# A minibinder at the sheet edge of a Thermoactinomyces general stress protein

An arginine stood out in a loop of the target, a general stress protein from Thermoactinomyces, offering both a positive charge and a long flank to lean on. Beside it ran an exposed strand edge, bordered by helices. All structures and binding outcomes described here were computed, and none was measured.

Target sequence: MIENRGQLEEVLAGYDRLLLFKHSTRCPVSAQAFDEFQRFLKNTDADRRVPAAVVHVIEQREVSDAVSERFGIRHESPQVMWIKDGKVCWHTSHSNITAEKIGQAVSEPR

Starting binder, 80 residues: SVIIKLIRKEKRKDSTLAYWKLKDGSEAILEITKNYVFAKYLKNGKERFILALPEPPKGMSDEEIAKLFDRPIKIFVRNQ

Co-folded model of the target and the binder:
Amino acid sequence: MIENRGQLEEVLAGYDRLLLFKHSTRCPVSAQAFDEFQRFLKNTDADRRVPAAVVHVIEQREVSDAVSERFGIRHESPQVMWIKDGKVCWHTSHSNITAEKIGQAVSEPR
Amino acid sequence: SVIIKLIRKEKRKDSTLAYWKLKDGSEAILEITKNYVFAKYLKNGKERFILALPEPPKGMSDEEIAKLFDRPIKIFVRNQ
Repeated sequence: MIENRGQLEEVLAGYDRLLLFKHSTRCPVSAQAFDEFQRFLKNTDADRRVPAAVVHVIEQREVSDAVSERFGIRHESPQVMWIKDGKVCWHTSHSNITAEKIGQAVSEPR
Repeated sequence: SVIIKLIRKEKRKDSTLAYWKLKDGSEAILEITKNYVFAKYLKNGKERFILALPEPPKGMSDEEIAKLFDRPIKIFVRNQ
């Protein structure tokens, strides 16, 4: 547990901005949300392109649990988080995950 | 470095796939596109995780591009 948290902190320290997606490959709702996430990445202008990571919630359970513990945000799958300087500035889940909402979140000043 | 050997490259219409061998015997497939480099990490044929980094500066070699993923690979692959 502490080691997994330490590894999460290393990732957060290495990327001052990170778009994190929790994905379940066995869930149709997650597949639809993942298509939206990819649509955002494919169509984002150069000045809004940010590092992004996908955590597979079944295969990487320890990392997924560490994310929920670190930020005090209830685990959902699918779930997307916009993280700046180690803080979650925005998150949403399930059918609320759209390319448009992700684009709005990453475009917010701060 | 955990990425040690380029196995092969495949051209596609809008991307190039670069297959890399990792130090622990697993593989990374880097899909180099216009906007992002996508890295899919596999162990025993199973996808472990995907990382997408914005397109690298012009002129980077295959090895330089792969090195952008060394640190994330150490973090995520070790948690298995």

The binder's fifth strand paired with that edge, its I50 and A52 forming backbone hydrogen bonds with target V54 and A52. Binder N35, Y36, P54 and E55 surrounded the arginine, R49, while binder helix residues I75 and F76 covered target V11. Each step altered the parent sequence, meaning the best design up to then.

## P54->M and R71->S

With P54->M and R71->S, the modelled interaction got weaker. The strand proline had nestled against target R49, V50 and P51, whereas the helix arginine only grazed target G14. No reliable pose emerged. Losing the rigid ring may have loosened the strand, though neither replacement was tested alone.

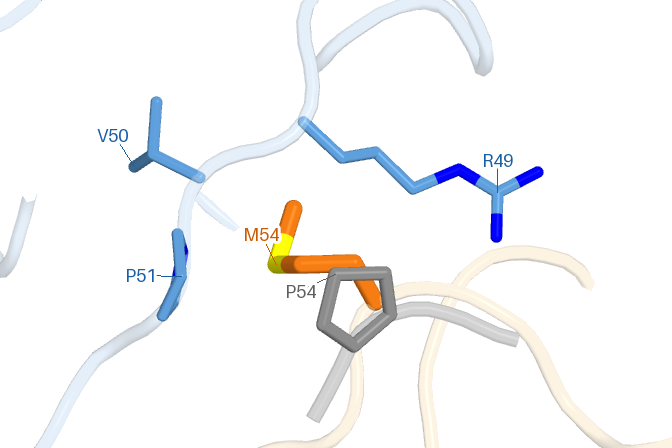
P54->M near target R49, V50 and P51, with the old side chain gray, the new one orange and target residues blue. Throughout, dashed lines are the polar contacts of just the one model drawn; the text counts only contacts that most of the models share.

## E47->Q and E55->D

The pair E47->Q and E55->D was predicted to destabilize the complex. Binder E47 had merely brushed target H56, but loop residue E55 had formed a salt bridge with target R49. Aspartate keeps the charge with less reach, a possible cause that the uncertain pose could not confirm.

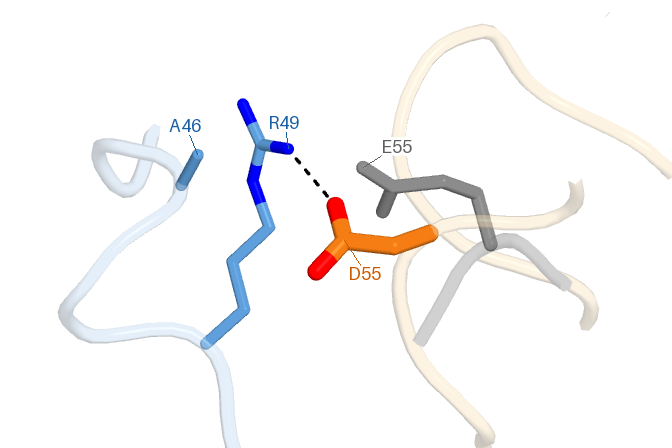
E55->D with target A46 and R49.

## P54->Y and N79->S

Introducing P54->Y and N79->S made the modelled interaction much weaker, and the binder could not be placed reliably. A bulky ring replaced the proline beside target R49 to P51. Serine shortened a loop side chain that had hydrogen-bonded to target Q7 and touched target V63. Either loss could have mattered.

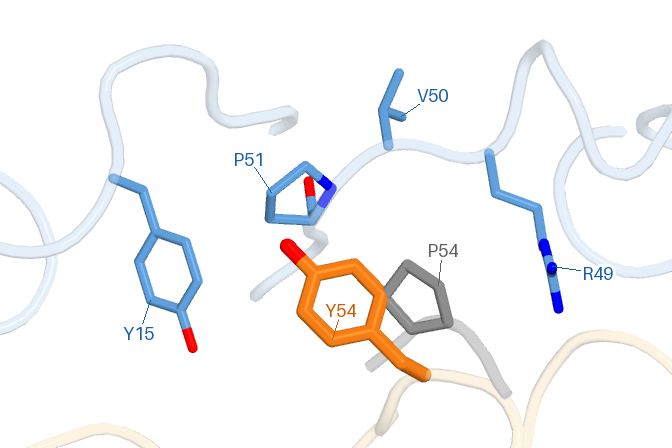
P54->Y with target Y15, R49, V50 and P51.

## F49->L

F49->L was predicted to stabilize the complex greatly. On the pairing strand, phenylalanine had scarcely reached target V54 and H56. Leucine settled against target F34 and V54, and its backbone hydrogen-bonded to target H56. The smaller, more adaptable side chain probably let the strand sit closer. This variant became the parent sequence.

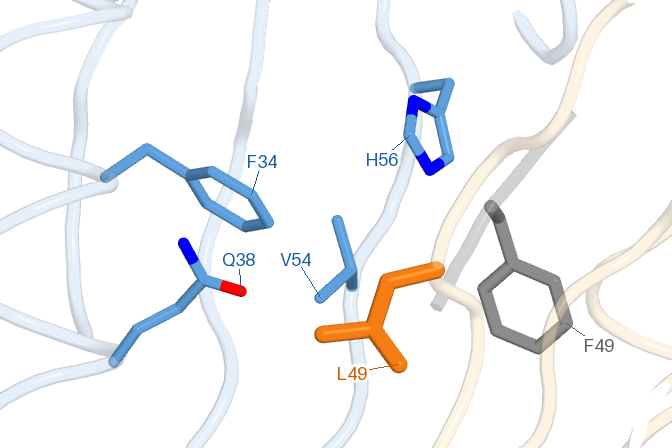
F49->L with target F34, Q38, V54 and H56, the old binder overlaid on the new pose.

## R48->D and R78->V

After R48->D and R78->V, the modelled interaction was far weaker, with no dependable pose. Binder R48 had lain against target H56 and formed a salt bridge with target E59, while R78 had no persistent partner. An aspartate facing that glutamate would plausibly be repelled.

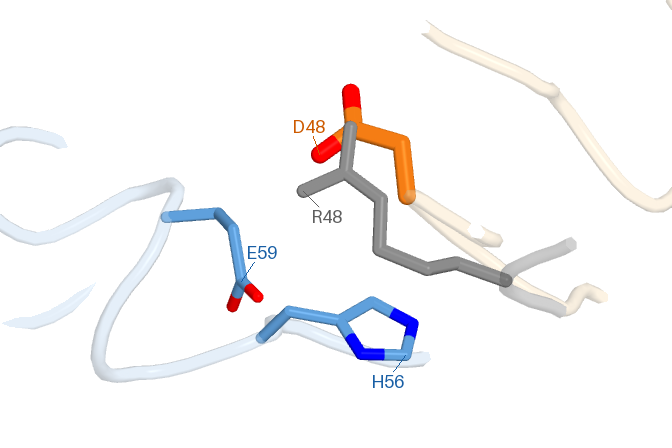
R48->D with target H56 and E59, the variant overlaid on the earlier pose.

## L49->F and A52->L

Together, L49->F and A52->L were predicted to destabilize the complex severely. The first undid the leucine that fitted target F34 and V54, already shown to be preferred. The second added bulk where binder and target A52 paired backbones. Without a credible pose, its separate cost remained unknown.

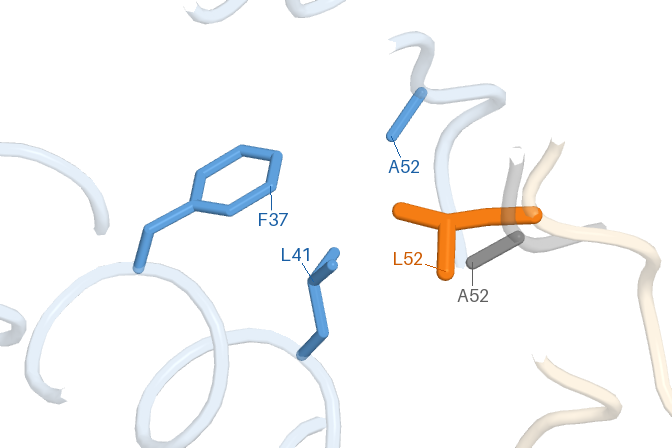
A52->L with target F37, L41 and A52.

## A52->R and R78->W

The modelled interaction got much weaker with A52->R and R78->W, and the pose became uncertain. Binder R78 had held no lasting contact, so suspicion fell on the long, charged side chain introduced where the strands paired, although the tryptophan could not be cleared.

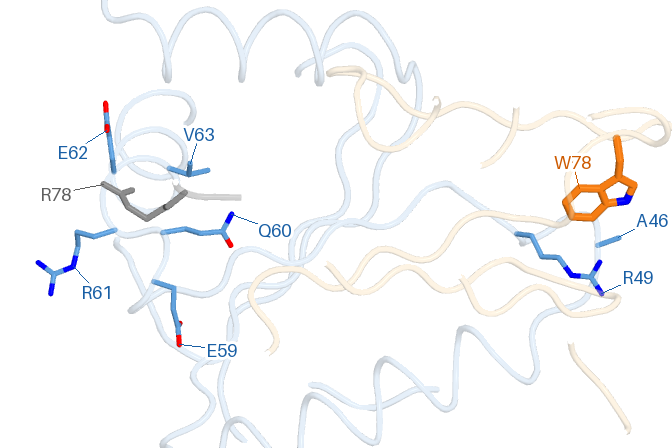
R78->W with target R49 and E59 to V63, the variant overlaid on the earlier pose.

## L51->F and V77->T

L51->F with V77->T made the modelled interaction stronger. On the strand, leucine had touched only target A53; phenylalanine also reached target Y15, L18 and A52, apparently filling a broader nonpolar patch. In the helix, threonine brushed target Q60 where valine had no regular partner, and binder N79 gained a hydrogen bond to target E62. The credit could not be divided, and both replacements were carried forward.

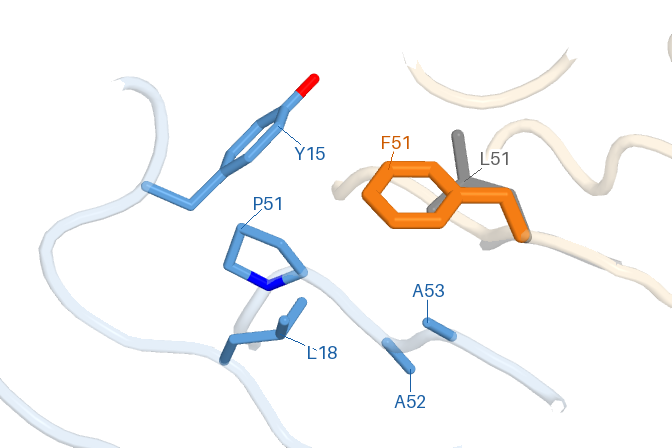
L51->F with target Y15, L18, P51, A52 and A53.

## N35->E

On its own, N35->E was predicted to destabilize the complex sharply. The loop asparagine had hydrogen-bonded to target R49 and the backbone of target K42. Glutamate touched both residues but made neither bond, and binder L49 lost contact with target F34 and V54. Opposite charge was evidently not enough, perhaps because glutamate is longer and cannot donate a hydrogen bond.

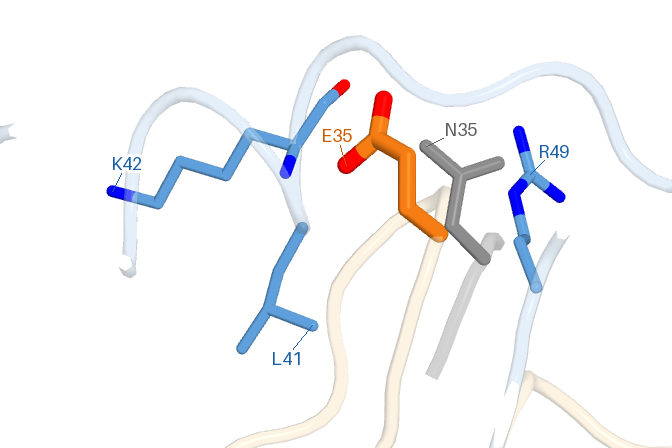
N35->E with target L41, K42 and R49.

## I50->W and F76->Q

Combining I50->W and F76->Q gave a weaker modelled interaction and a shifted pose. Tryptophan preserved the backbone pairing with target V54 and reached target M1. In the helix, phenylalanine had covered target V11, A53, V55 and V63, with a backbone hydrogen bond to target Q60. Glutamine kept none of this, suggesting that a polar group suited the hydrophobic surface poorly.

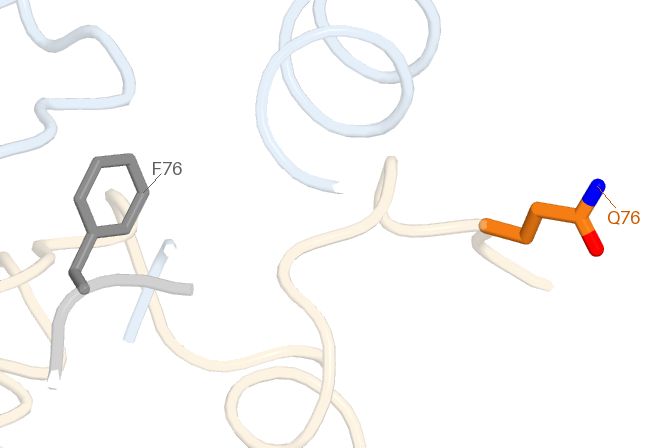
F76->Q, the old binder overlaid on the new pose, with no target residue near enough to draw.

## L49->I and L53->V

The replacements L49->I and L53->V left the modelled interaction far weaker and the binder's position unresolved. Binder L49 had met target F34 and V54, and L53 had met target Y15 and P51. Both new residues branch next to the backbone, so shape or reach may have mattered beyond hydrophobicity.

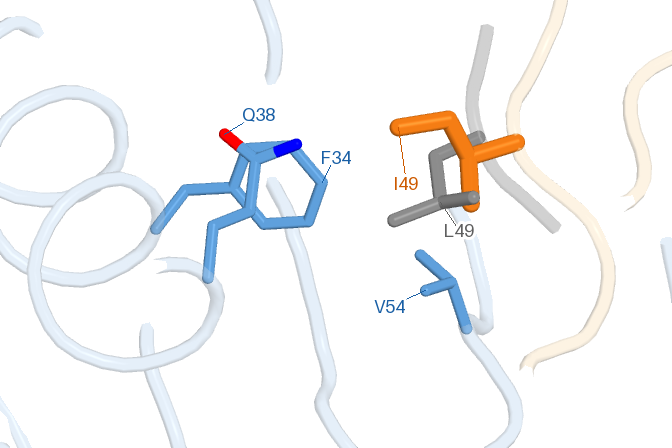
L49->I with target F34, Q38 and V54.

## A52->R and R71->L

A52->R, this time with R71->L, was predicted to destabilize the complex markedly. In this parent sequence, helix residue R71 formed a salt bridge with target E10, which leucine could not supply. No trustworthy pose remained, so that loss could not be separated from possible crowding opposite target A52.

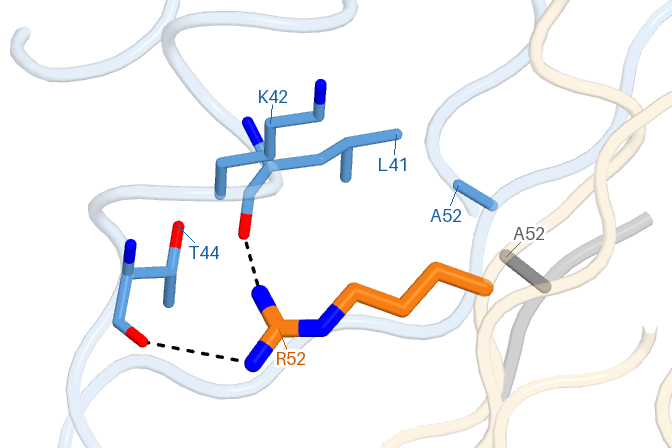
A52->R with target L41, K42, T44 and A52.

## I75->L and N79->K

With I75->L and N79->K, the modelled interaction got stronger. Leucine kept isoleucine's contacts with target Q7 and V11, added target L8 and V63, and hydrogen-bonded through its backbone to target Q60. Lysine gave up asparagine's bond to target E62. Binder K74 and R78 reached target Q7 and E3, respectively, though Y36 and F76 lost a little packing. A better-seated helix was the likely explanation, and the pair entered the parent sequence.

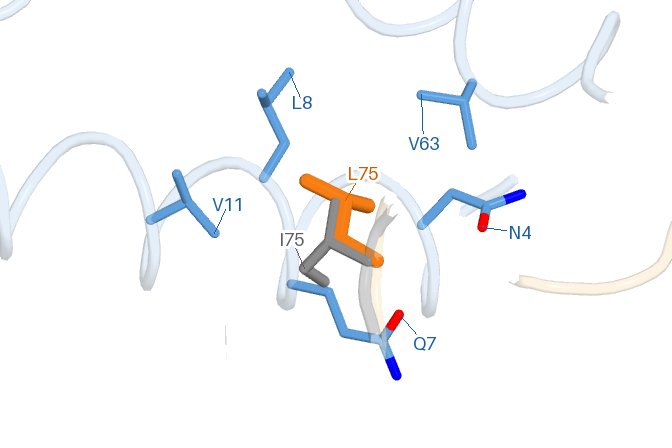
I75->L with target N4, Q7, L8, V11 and V63.

## P54->V and L75->F

P54->V and L75->F were predicted to destabilize the complex heavily. Valine kept target V50 but exchanged target R49 and P51 for L41 and T44. Phenylalanine touched the same target side chains as leucine, yet the backbone bond to target Q60 disappeared, as did contacts from binder K74 and R78. The larger ring may have nudged the helix away, but the proline's loss could also have contributed.

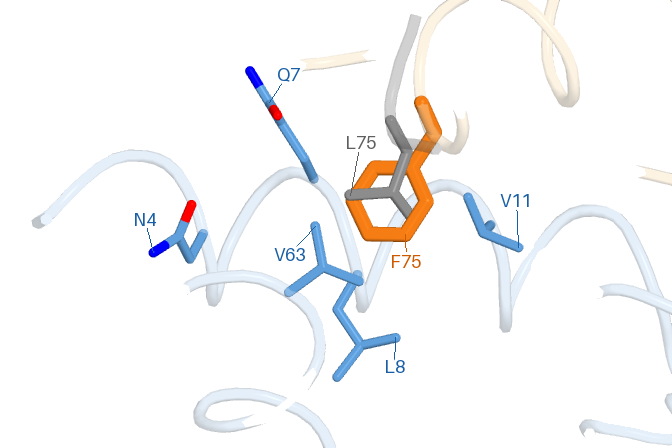
L75->F with target N4, Q7, L8, V11 and V63.

## L75->I and F76->E

The modelled interaction became far weaker after L75->I and F76->E, and the pose moved. Isoleucine abandoned target Q7, L8, V11 and V63 for Y15. Glutamate held none of phenylalanine's contacts with target A53, V55 and V63, and both backbone bonds to target Q60 were lost. Since earlier parent sequences had tolerated isoleucine, a charge on this nonpolar surface was the likelier cause.

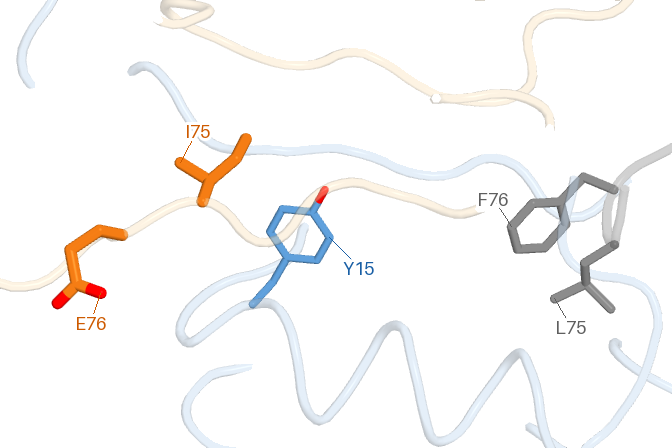
L75->I and F76->E with target Y15, the old binder overlaid on the new pose.

## A52->P and L53->K

A large destabilization was predicted for A52->P with L53->K, and no convincing pose was found. Proline lacks the amide hydrogen used in strand pairing, here with target A52. Lysine brought a charge where leucine had rested on target Y15 and P51. Either could have disrupted the edge.

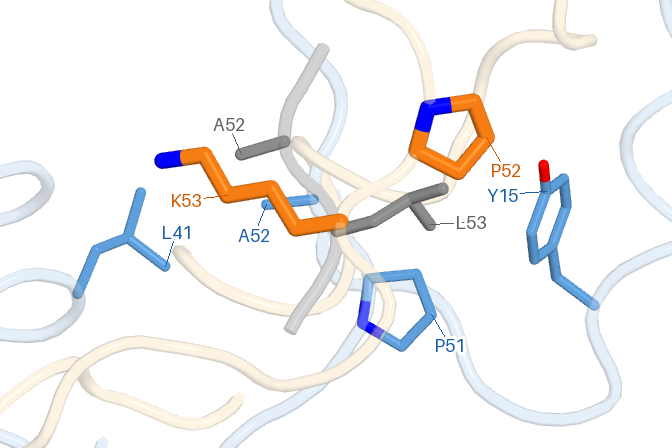
A52->P and L53->K with target Y15, L41, P51 and A52, the variant overlaid on the earlier pose.

## What the target favored

The best design carried F49->L, L51->F, I75->L, V77->T and N79->K. Its modelled interaction was much stronger than that of the starting binder, and its interface was predicted with confidence.

Final sequence: SVIIKLIRKEKRKDSTLAYWKLKDGSEAILEITKNYVFAKYLKNGKERLIFALPEPPKGMSDEEIAKLFDRPIKLFTRKQ

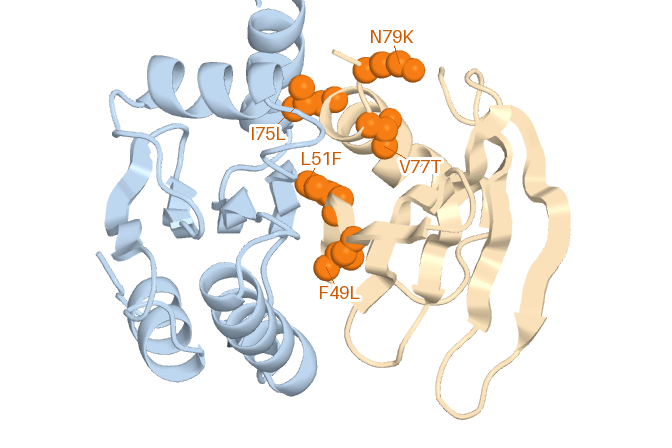
The final complex, target pale blue and binder pale orange, with side chains that differ from the start as orange spheres.

The predictions favored a strand paired with the target's edge through binder I50 and A52, supported by closely fitted nonpolar side chains. These were leucine at 49 against target F34 and V54, phenylalanine at 51 and leucine at 53 around target Y15, and proline at 54 along the target's arginine loop. On the binder helix, they favored leucine at 75 and phenylalanine at 76 over the hydrophobic surface around target V11 and V63. At the rim, they favored keeping binder N35 by target R49 and binder R48 by target E59.

The clearest things to avoid were phenylalanine at binder position 49 and glutamate at 35, each tested alone. On the less direct evidence of paired replacements, the predictions also disfavored bulk or proline at 52, loss of the proline at 54, an acid at 48, and polar or charged side chains at 76.